Side-chain replacements in a minibinder against a Kribbella effector-binding domain

The binder covers a surface of helices, strands and loops where aromatic side chains lie among charged ones, many of them arginines. This surface belongs to an effector-binding domain-containing protein from Kribbella. The structures and the effects on binding described here are all computational predictions, not experimental measurements.

Target sequence: MRTDHPESRIVHEQPTAVLRATLHRDEVRGWFRTAFDVVAEYLRRHGIAPCGFPFARYHVRADGRFEVEAGFPVAVRISGDRQILPSCLPGGHVVVAWHVGTFEQLGDAYRALDSWLQTEHGARAGDAWEVYHDPPNRTQRWRTEVIQPFRLN

Starting binder, 90 residues: NEKDTYELMEELLGVEPLGFIPYKAILATYRYYIKAAPKSDRALKRQLYKDLRDHMKYMIKKFPGDKEQLKKEQKEDEEAEEKDEKEEEQ

Structure prediction before any mutation:
Amino acid sequence: MRTDHPESRIVHEQPTAVLRATLHRDEVRGWFRTAFDVVAEYLRRHGIAPCGFPFARYHVRADGRFEVEAGFPVAVRISGDRQILPSCLPGGHVVVAWHVGTFEQLGDAYRALDSWLQTEHGARAGDAWEVYHDPPNRTQRWRTEVIQPFRLN
Amino acid sequence: NEKDTYELMEELLGVEPLGFIPYKAILATYRYYIKAAPKSDRALKRQLYKDLRDHMKYMIKKFPGDKEQLKKEQKEDEEAEEKDEKEEEQ
């Protein structure tokens, strides 16, 4: 199994710099071609260092469209501009599934989170996000966190 | 019945030639640090450009449907490296 067993933890609220859009499913890939570069350039121009790895957060609308955020964690809330927005990842109880290896099976992490929640009698409490750790090395091992805020019922 | 959020995420990830989004995030991170590195830290810039080249070679192999766009990005990265080397000489 390329997904580790999910673990819960308590995290702190995390300010972020993001590019945000509402997209149909077939638009998501094209949008991500440049999204992270656009945010990174904003941060560079303003002398702001990311304080962690890049992330994407998804909210799936009732109409099936995706509200997406792509960006970087930052130590202090940014001012932003017309494109790049200050945002925040929530603090509190989260459950995390790690995916190691190629990204082909990242969906397995979502299944593991769902199974963990059922077993623990928990419920999702907001949108999940993905954190993309460590660039691949020559062994092509990737580490992606999938993070789900939750509450116990 | 409305599909569950996780089902929609699994469908999104399963439709894409696999893992494209995480790779774009990683490339952007390298490009950030290359541009943010002090001009005087030649060793750091050299290492970051090497890592970027290695990741780009892997991506071009991994995503043949994106090959033309990725080669355009690769050329842009190479041009940026050449520009940095010229500025250093001056």
């Amino acid at each position: 199994m390329r997904t580790d067993h999910p673990e819960s933890r308590i995290v702190h609220e995390q300010p972020t710099a993001v590019l945000r859009a509402t997209l149909h499913r077939d638009e998501v890939r094209g949008w991500f071609r440049t999204a992270f570069d656009v945010v990174a350039e904003y941060l560079r121009r303003h002398g702001i260092a990311p304080c962690g790895f890049p992330f994407a957060r998804y909210h799936v609308r009732a109409d099936g469209r995706f509200e997406v955020e792509a960006g970087f964690p930052v130590a202090v809330r940014i001012s932003g501009d017309r494109q790049i927005l200050p945002s925040c990842l929530p603090g509190g109880h989260v459950v995390v599934a790690w995916h190691v290896g190629t990204f082909e099976q990242l969906g397995d992490a979502y299944r593991a989170l769902d199974s963990w929640l059922q077993t623990e009698h928990g419920a999702r409490a907001g949108d999940a996000w993905e954190v993309y750790h460590d660039p691949p090395n020559r062994t092509q091992r990737w580490r992606t966190e999938v993070i789900q805020p939750f509450r116990l019922n | 019945n409305e599909k569950d959020t996780y089902e929609l995420m699994e469908e999104l990830l399963g439709v894409e030639p696999l893992g494209f989004i995480p790779y774009k995030a990683i490339l952007a991170t390298y490009r950030y640090y290359i541009k943010a590195a002090p001009k005087s830290d030649r060793a750091l810039k050299r290492q970051l450009y090497k890592d970027l080249r290695d990741h780009m070679k892997y991506m071009i192999k991994k995503f043949p449907g994106d090959k033309e766009q990725l080669k355009k990005e690769q050329k842009e990265d190479e041009e940026a490296e050449e520009k940095d080397e010229k500025e250093e000489e001056q």

Each mutant is made from the best design so far and compared with it, and replacements are always in the binder.

1. What follows from Glu2→Val and Thr5→Leu, when Glu2 has no lasting partner and Thr5 rests on target Val60? The mutant ranks about level with the start and is set aside. Val2 reaches target Arg124, but Leu5 only grazes Val60, and binder Tyr6 loses target Arg124 and Gln148. Gains and losses may cancel.

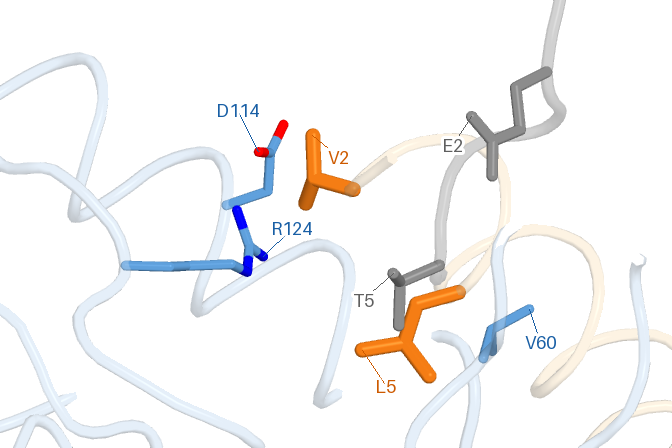
Glu2→Val and Thr5→Leu near target Val60, Asp114 and Arg124, with the old binder laid onto the new pose, old side chains gray, new ones orange and target residues blue. In every panel, a dashed line is a polar contact in that particular model; the text counts only contacts that most of the models share.

2. Binder Ala25 sits against target Phe36, Pro54 and Tyr132, while the binder's own Tyr58 makes no consistent contact. How do Ala25→Met and Tyr58→Thr fare? The pair is predicted to be very harmful. The binder can no longer be placed reliably on the target. Methionine probably overfills a space suited to a methyl group, though losing the tyrosine may also matter.

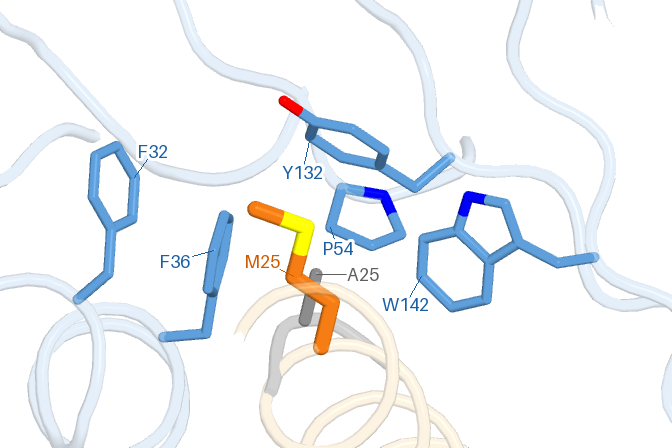
Ala25→Met with target Phe32, Phe36, Pro54, Tyr132 and Trp142.

3. Binder Tyr6 touches target Tyr110, Leu113, Asp114 and Arg124 and hydrogen-bonds to Gln148, while binder Ile21 meets target Phe32. What do Tyr6→Phe and Ile21→Ser do? The mutant is predicted to bind far more weakly. Phe6 keeps only Tyr110 and Arg124, and Ser21 still meets Phe32. Either the missing tyrosine hydroxyl or a small polar residue against an aromatic ring could be responsible.

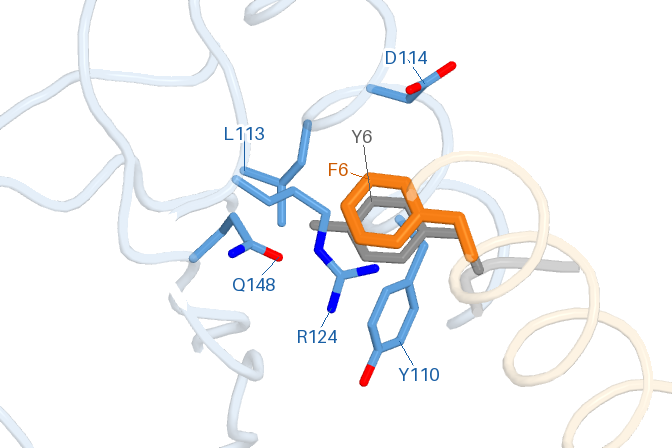
Tyr6→Phe with target Tyr110, Leu113, Asp114, Arg124 and Gln148.

4. What happens with Ala28→Gln, where the alanine lies against target Phe36 and Asp37? This single replacement ranks far worse. Gln28 hydrogen-bonds to Asp37 and reaches target Ala40, but salt bridges vanish between binder Arg31 and target Asp37 and between binder Lys62 and target Glu104. The longer side chain seems to disturb a close fit, costing more than its new contacts repay.

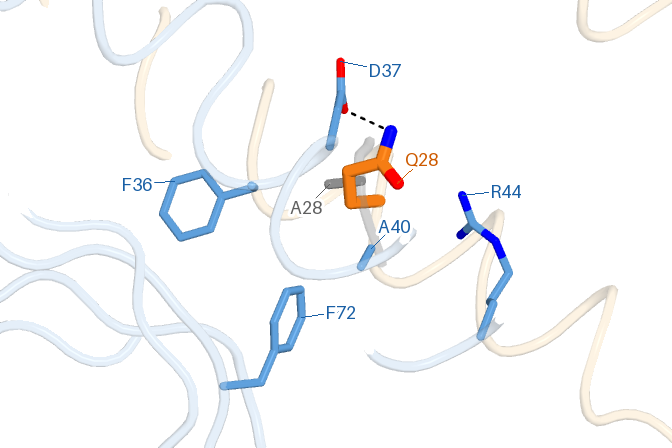
Ala28→Gln with target Phe36, Asp37, Ala40, Arg44 and Phe72.

5. Binder Lys24 hydrogen-bonds to the backbone of target Arg33. Binder Tyr32 does the same at target Ile48 while lying on Leu43, Arg44 and Pro50. Where do Lys24→Met and Tyr32→Thr leave the design? It is inferior by the score. Met24 touches target Phe32 and Arg33, Thr32 retains only Pro50, and both hydrogen bonds are gone. Losing the ring's broad coverage is a likely cause, but neither replacement is tested alone.

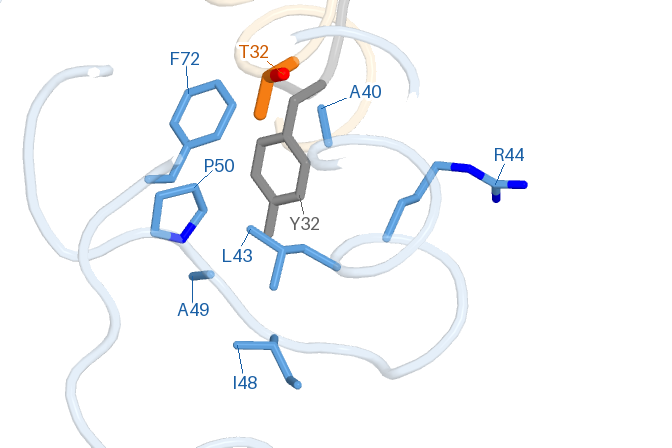
Tyr32→Thr with target Leu43, Arg44, Ile48, Pro50 and their neighbours.

6. Binder Glu10 forms a salt bridge with target Arg111. What does the charge reversal Glu10→Arg bring? It is predicted to be harmless, without improving on the start. Arg10 lies against target Gly107 and Arg111 despite the like charges, which suggests that the original bridge contributes little.

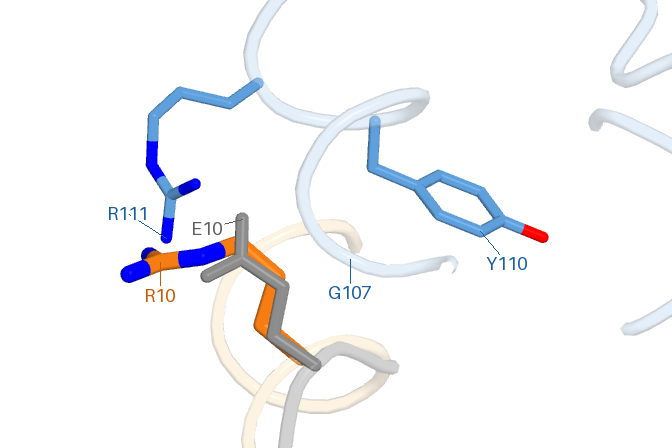
Glu10→Arg with target Gly107, Tyr110 and Arg111.

7. How do Phe20→Glu and Lys50→Gln rank, given that Phe20 leans on target Arg29 and Arg33 and Lys50 has no regular partner? They rank far worse. Glu20 forms a salt bridge with Arg29 but leaves Arg33, and binder Lys24 loses its backbone hydrogen bond there. Gln50 stays unengaged, so the likelier cause is the lost ring, whose flat face suits arginine side chains.

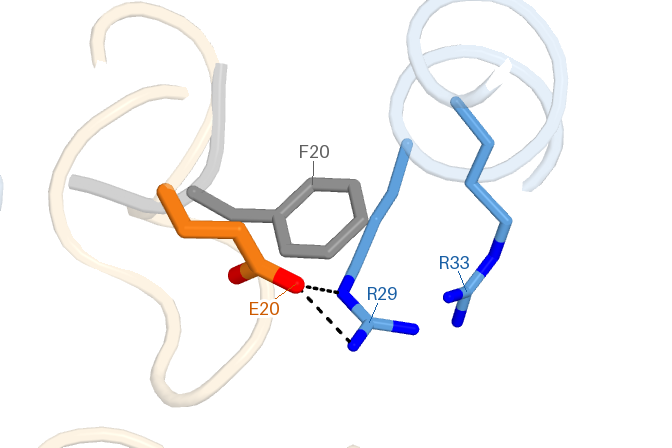
Phe20→Glu with target Arg29 and Arg33.

8. Binder Leu12 nestles among target Arg25, Val28, Tyr58 and Phe66. What comes of Leu12→Glu? The mutant is predicted to bind more tightly and becomes the best design so far. Glu12 keeps Phe66 and forms a salt bridge with Arg25. Nearby, binder Thr5 moves to target Tyr58, and binder Tyr6 trades target Asp114 and Arg124 for Leu106 and Gly107. The benefit may come from this resettling of the first helix as much as from the charge pair.

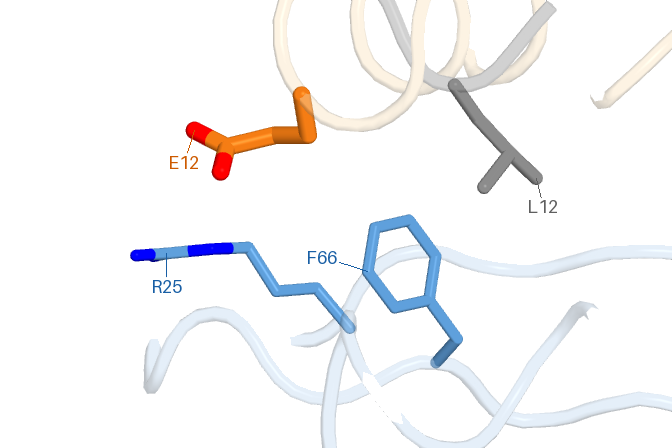
Leu12→Glu with target Arg25 and Phe66, the old binder laid onto the new pose.

9. Binder Glu12 now contacts target Arg25 and Phe66, and binder Ile21 touches target Phe32, Phe36 and Tyr58. What about Glu12→Leu with Ile21→Leu? Weaker binding is predicted, so Glu12 and Ile21 stay. The first helix largely resumes its former contacts, while Leu21 exchanges Tyr58 for target Phe103 and Tyr132. Undoing the previous replacement could explain the decline, leaving the effect of Leu21 uncertain.

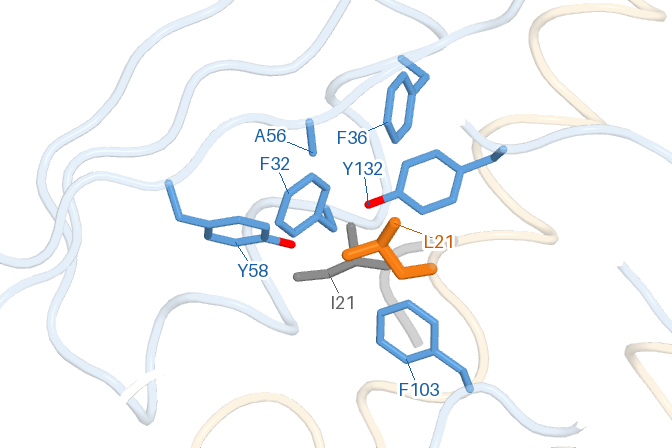
Ile21→Leu with target Phe32, Phe36, Ala56, Tyr58, Phe103 and Tyr132.

10. Binder Thr5 rests on target Tyr58 and His59, whereas binder Ala36 has no settled contact. What is the effect of Thr5→Asn and Ala36→Val? The mutant is superior by the score, and both replacements are carried forward. Asn5 hydrogen-bonds to the backbone of target Tyr58 and Val60 and also to Asp127, while Val36 merely brushes target Arg44. An amide can both donate and accept hydrogen bonds along a strand, making Asn5 the more plausible contributor, though it is not tested alone.

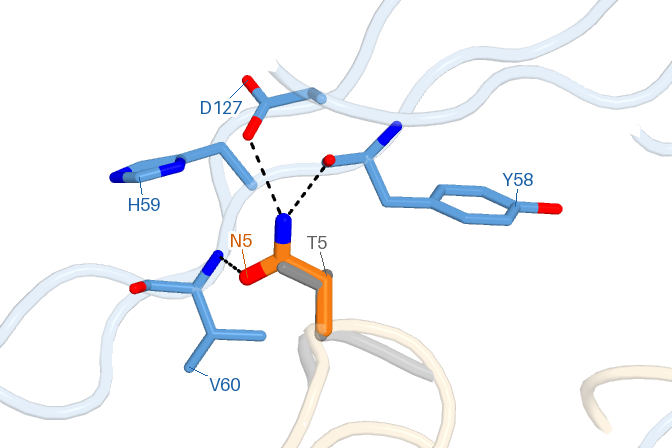
Thr5→Asn with target Tyr58, His59, Val60 and Asp127.

11. Binder Tyr33 skims target Pro50, and binder Lys35 pairs with target Glu41 while lying along Arg44. How does the design respond to Tyr33→Phe and Lys35→Asp? The combination is predicted to be harmful. Phe33 makes no lasting contact, and Asp35 forms a salt bridge with Arg44 in place of the one with Glu41. Lysine's reach and charge may suit this spot better, although the contacts do not settle the cause.

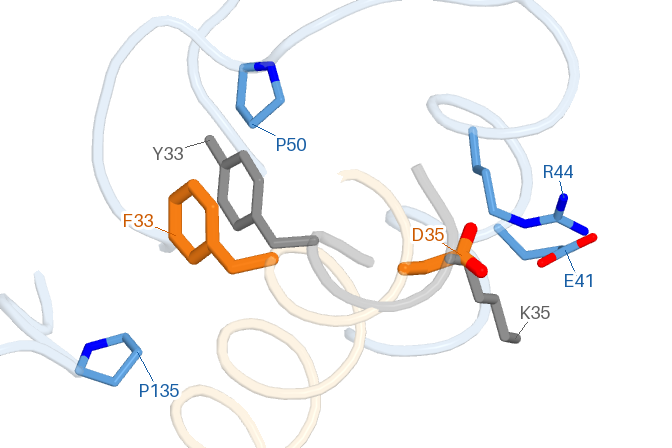
Lys35→Asp and Tyr33→Phe with target Glu41, Arg44, Pro50 and Pro135.

12. What if Tyr33→Ala alone removes the ring that skims target Pro50? The ranking hardly moves, and the tyrosine is retained. Ala33 has no regular partner, and binder Phe20 slips off target Arg33. Since the whole ring appears dispensable, Lys35→Asp becomes the likelier source of the previous decline.

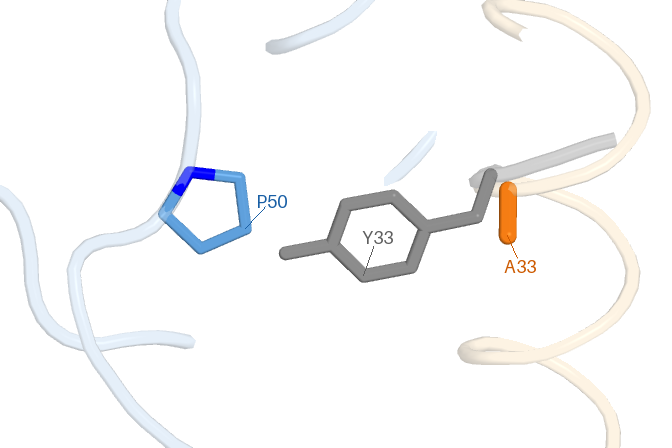
Tyr33→Ala with target Pro50.

13. Binder Asp4 forms a salt bridge with target Arg124 close to the like-charged Asp114, and binder Ala25 still faces target Phe36, Pro54 and Tyr132. What results from Asp4→Glu and Ala25→Tyr? The mutant is far inferior by the score, and no trustworthy bound arrangement emerges. Both mutants that enlarge Ala25 end this way, which points to crowding, although each carries a second replacement.

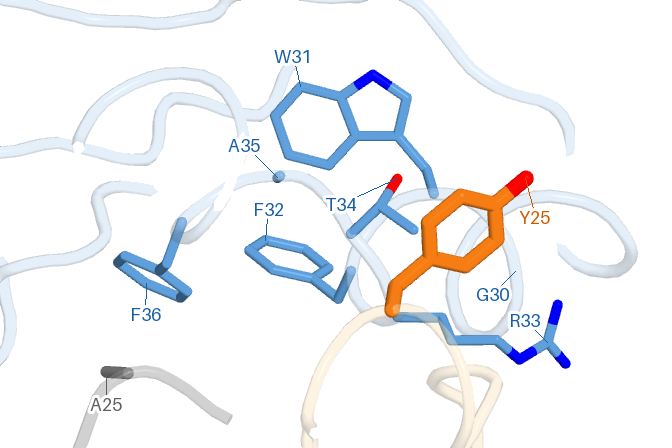
Ala25→Tyr, laid onto the earlier design's pose, beside target Gly30 through Phe36.

14. Binder Met9 lies across target Tyr58, Val60 and Phe66, and binder Glu73 just reaches target Arg33. How do Met9→Leu and Glu73→Trp compare? The mutant is predicted to bind more weakly. Leu9 keeps the same partners, and Trp73 settles against Arg33 as binder Gln69 loses it. The contacts offer no clear explanation, though branched leucine may fit less well than flexible methionine.

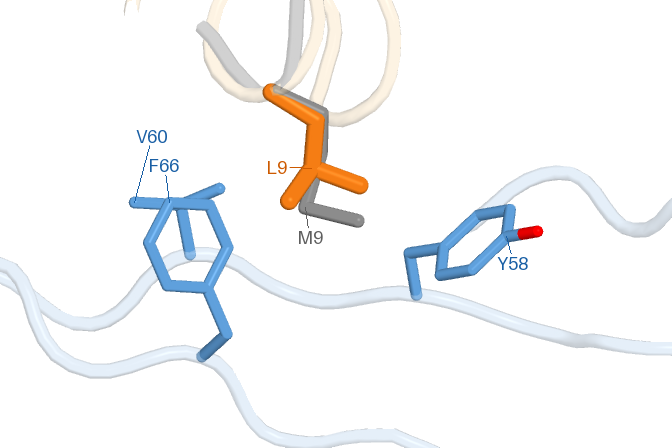
Met9→Leu with target Tyr58, Val60 and Phe66.

15. Binder Glu10 now only grazes target Gly107 and Arg111, while binder Arg31 pairs with target Asp37. Do Glu10→Ser and Arg31→Lys matter? Predicted binding is about the same, and neither is kept. Ser10 is unengaged and Lys31 preserves the salt bridge, so either positive residue seems adequate. Binder Glu12 loses its bridge to target Arg25, and binder Asn5 its hydrogen bond to target Val60, suggesting that neither link is essential.

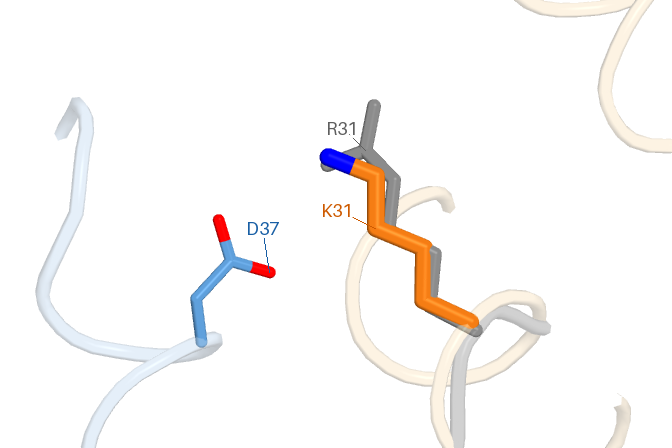
Arg31→Lys with target Asp37.

16. Binder Asp4 still pairs with target Arg124 near Asp114, and binder Gly19 scarcely meets target Phe103. What do Asp4→Ser and Gly19→Ala produce? Together they are predicted to be helpful, and both are kept. Ala19 rests on target Phe103 and Glu104. Ser4 gives up the salt bridge but escapes the like-charge pairing, and binder Glu2 gains a backbone hydrogen bond with Arg124. Reduced repulsion, added packing and alanine's preference for helices could all contribute.

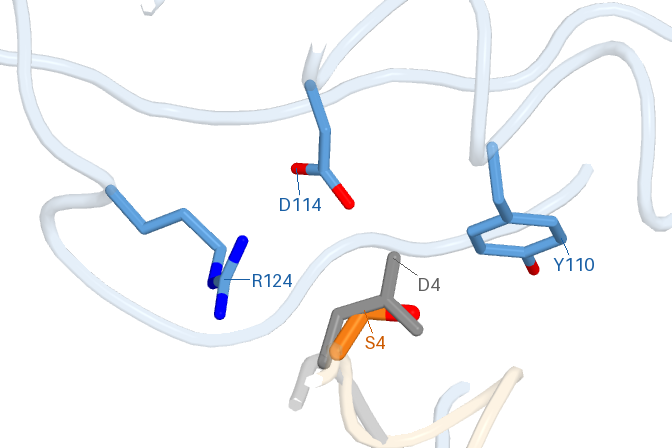
Asp4→Ser with target Tyr110, Asp114 and Arg124.

The best design overall carries Asp4→Ser, Thr5→Asn, Leu12→Glu, Gly19→Ala and Ala36→Val. It ranks far better than the start, and its interface is predicted with confidence.

Final sequence: NEKSNYELMEEELGVEPLAFIPYKAILATYRYYIKVAPKSDRALKRQLYKDLRDHMKYMIKKFPGDKEQLKKEQKEDEEAEEKDEKEEEQ

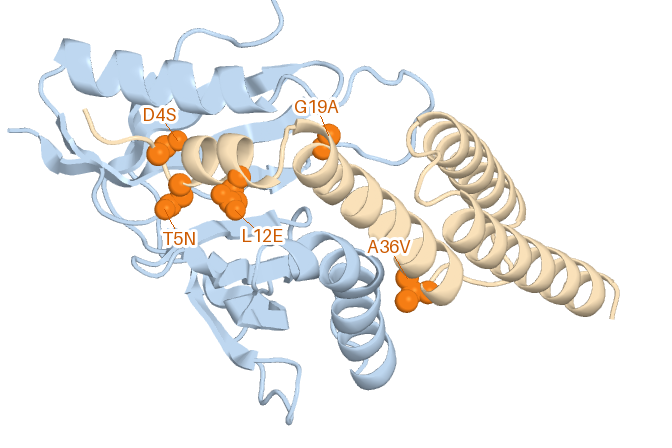
The whole final complex, with the target pale blue, the binder pale orange and side chains that differ from the start as orange spheres.

On the binder's second helix, the predictions favor small side chains where the fit is close: Ala25 and Ala28 against target Phe36, and probably Ala19 against target Phe103. Around them they favor larger nonpolar or aromatic ones, with Ile21 on target Phe32, Phe20 on target Arg29, and Tyr32 across target Leu43, Arg44 and Pro50. Positive residues at binder positions 31 and 35 suit target Asp37 and Glu41. Along the first helix, the favored set is Asn5 hydrogen-bonding to the target strand, Tyr6 by target Tyr110, Met9 on target Phe66 and Glu12 near target Arg25, preceded by a neutral Ser4. Many of these preferences rest on paired replacements and remain inferences.

Binder positions 10 and 33 appear tolerant. The predictions argue against bulk at 25 or 28, and against giving up the large side chains at 20, 21 and 32 for smaller polar ones, even when a new hydrogen bond or salt bridge is on offer.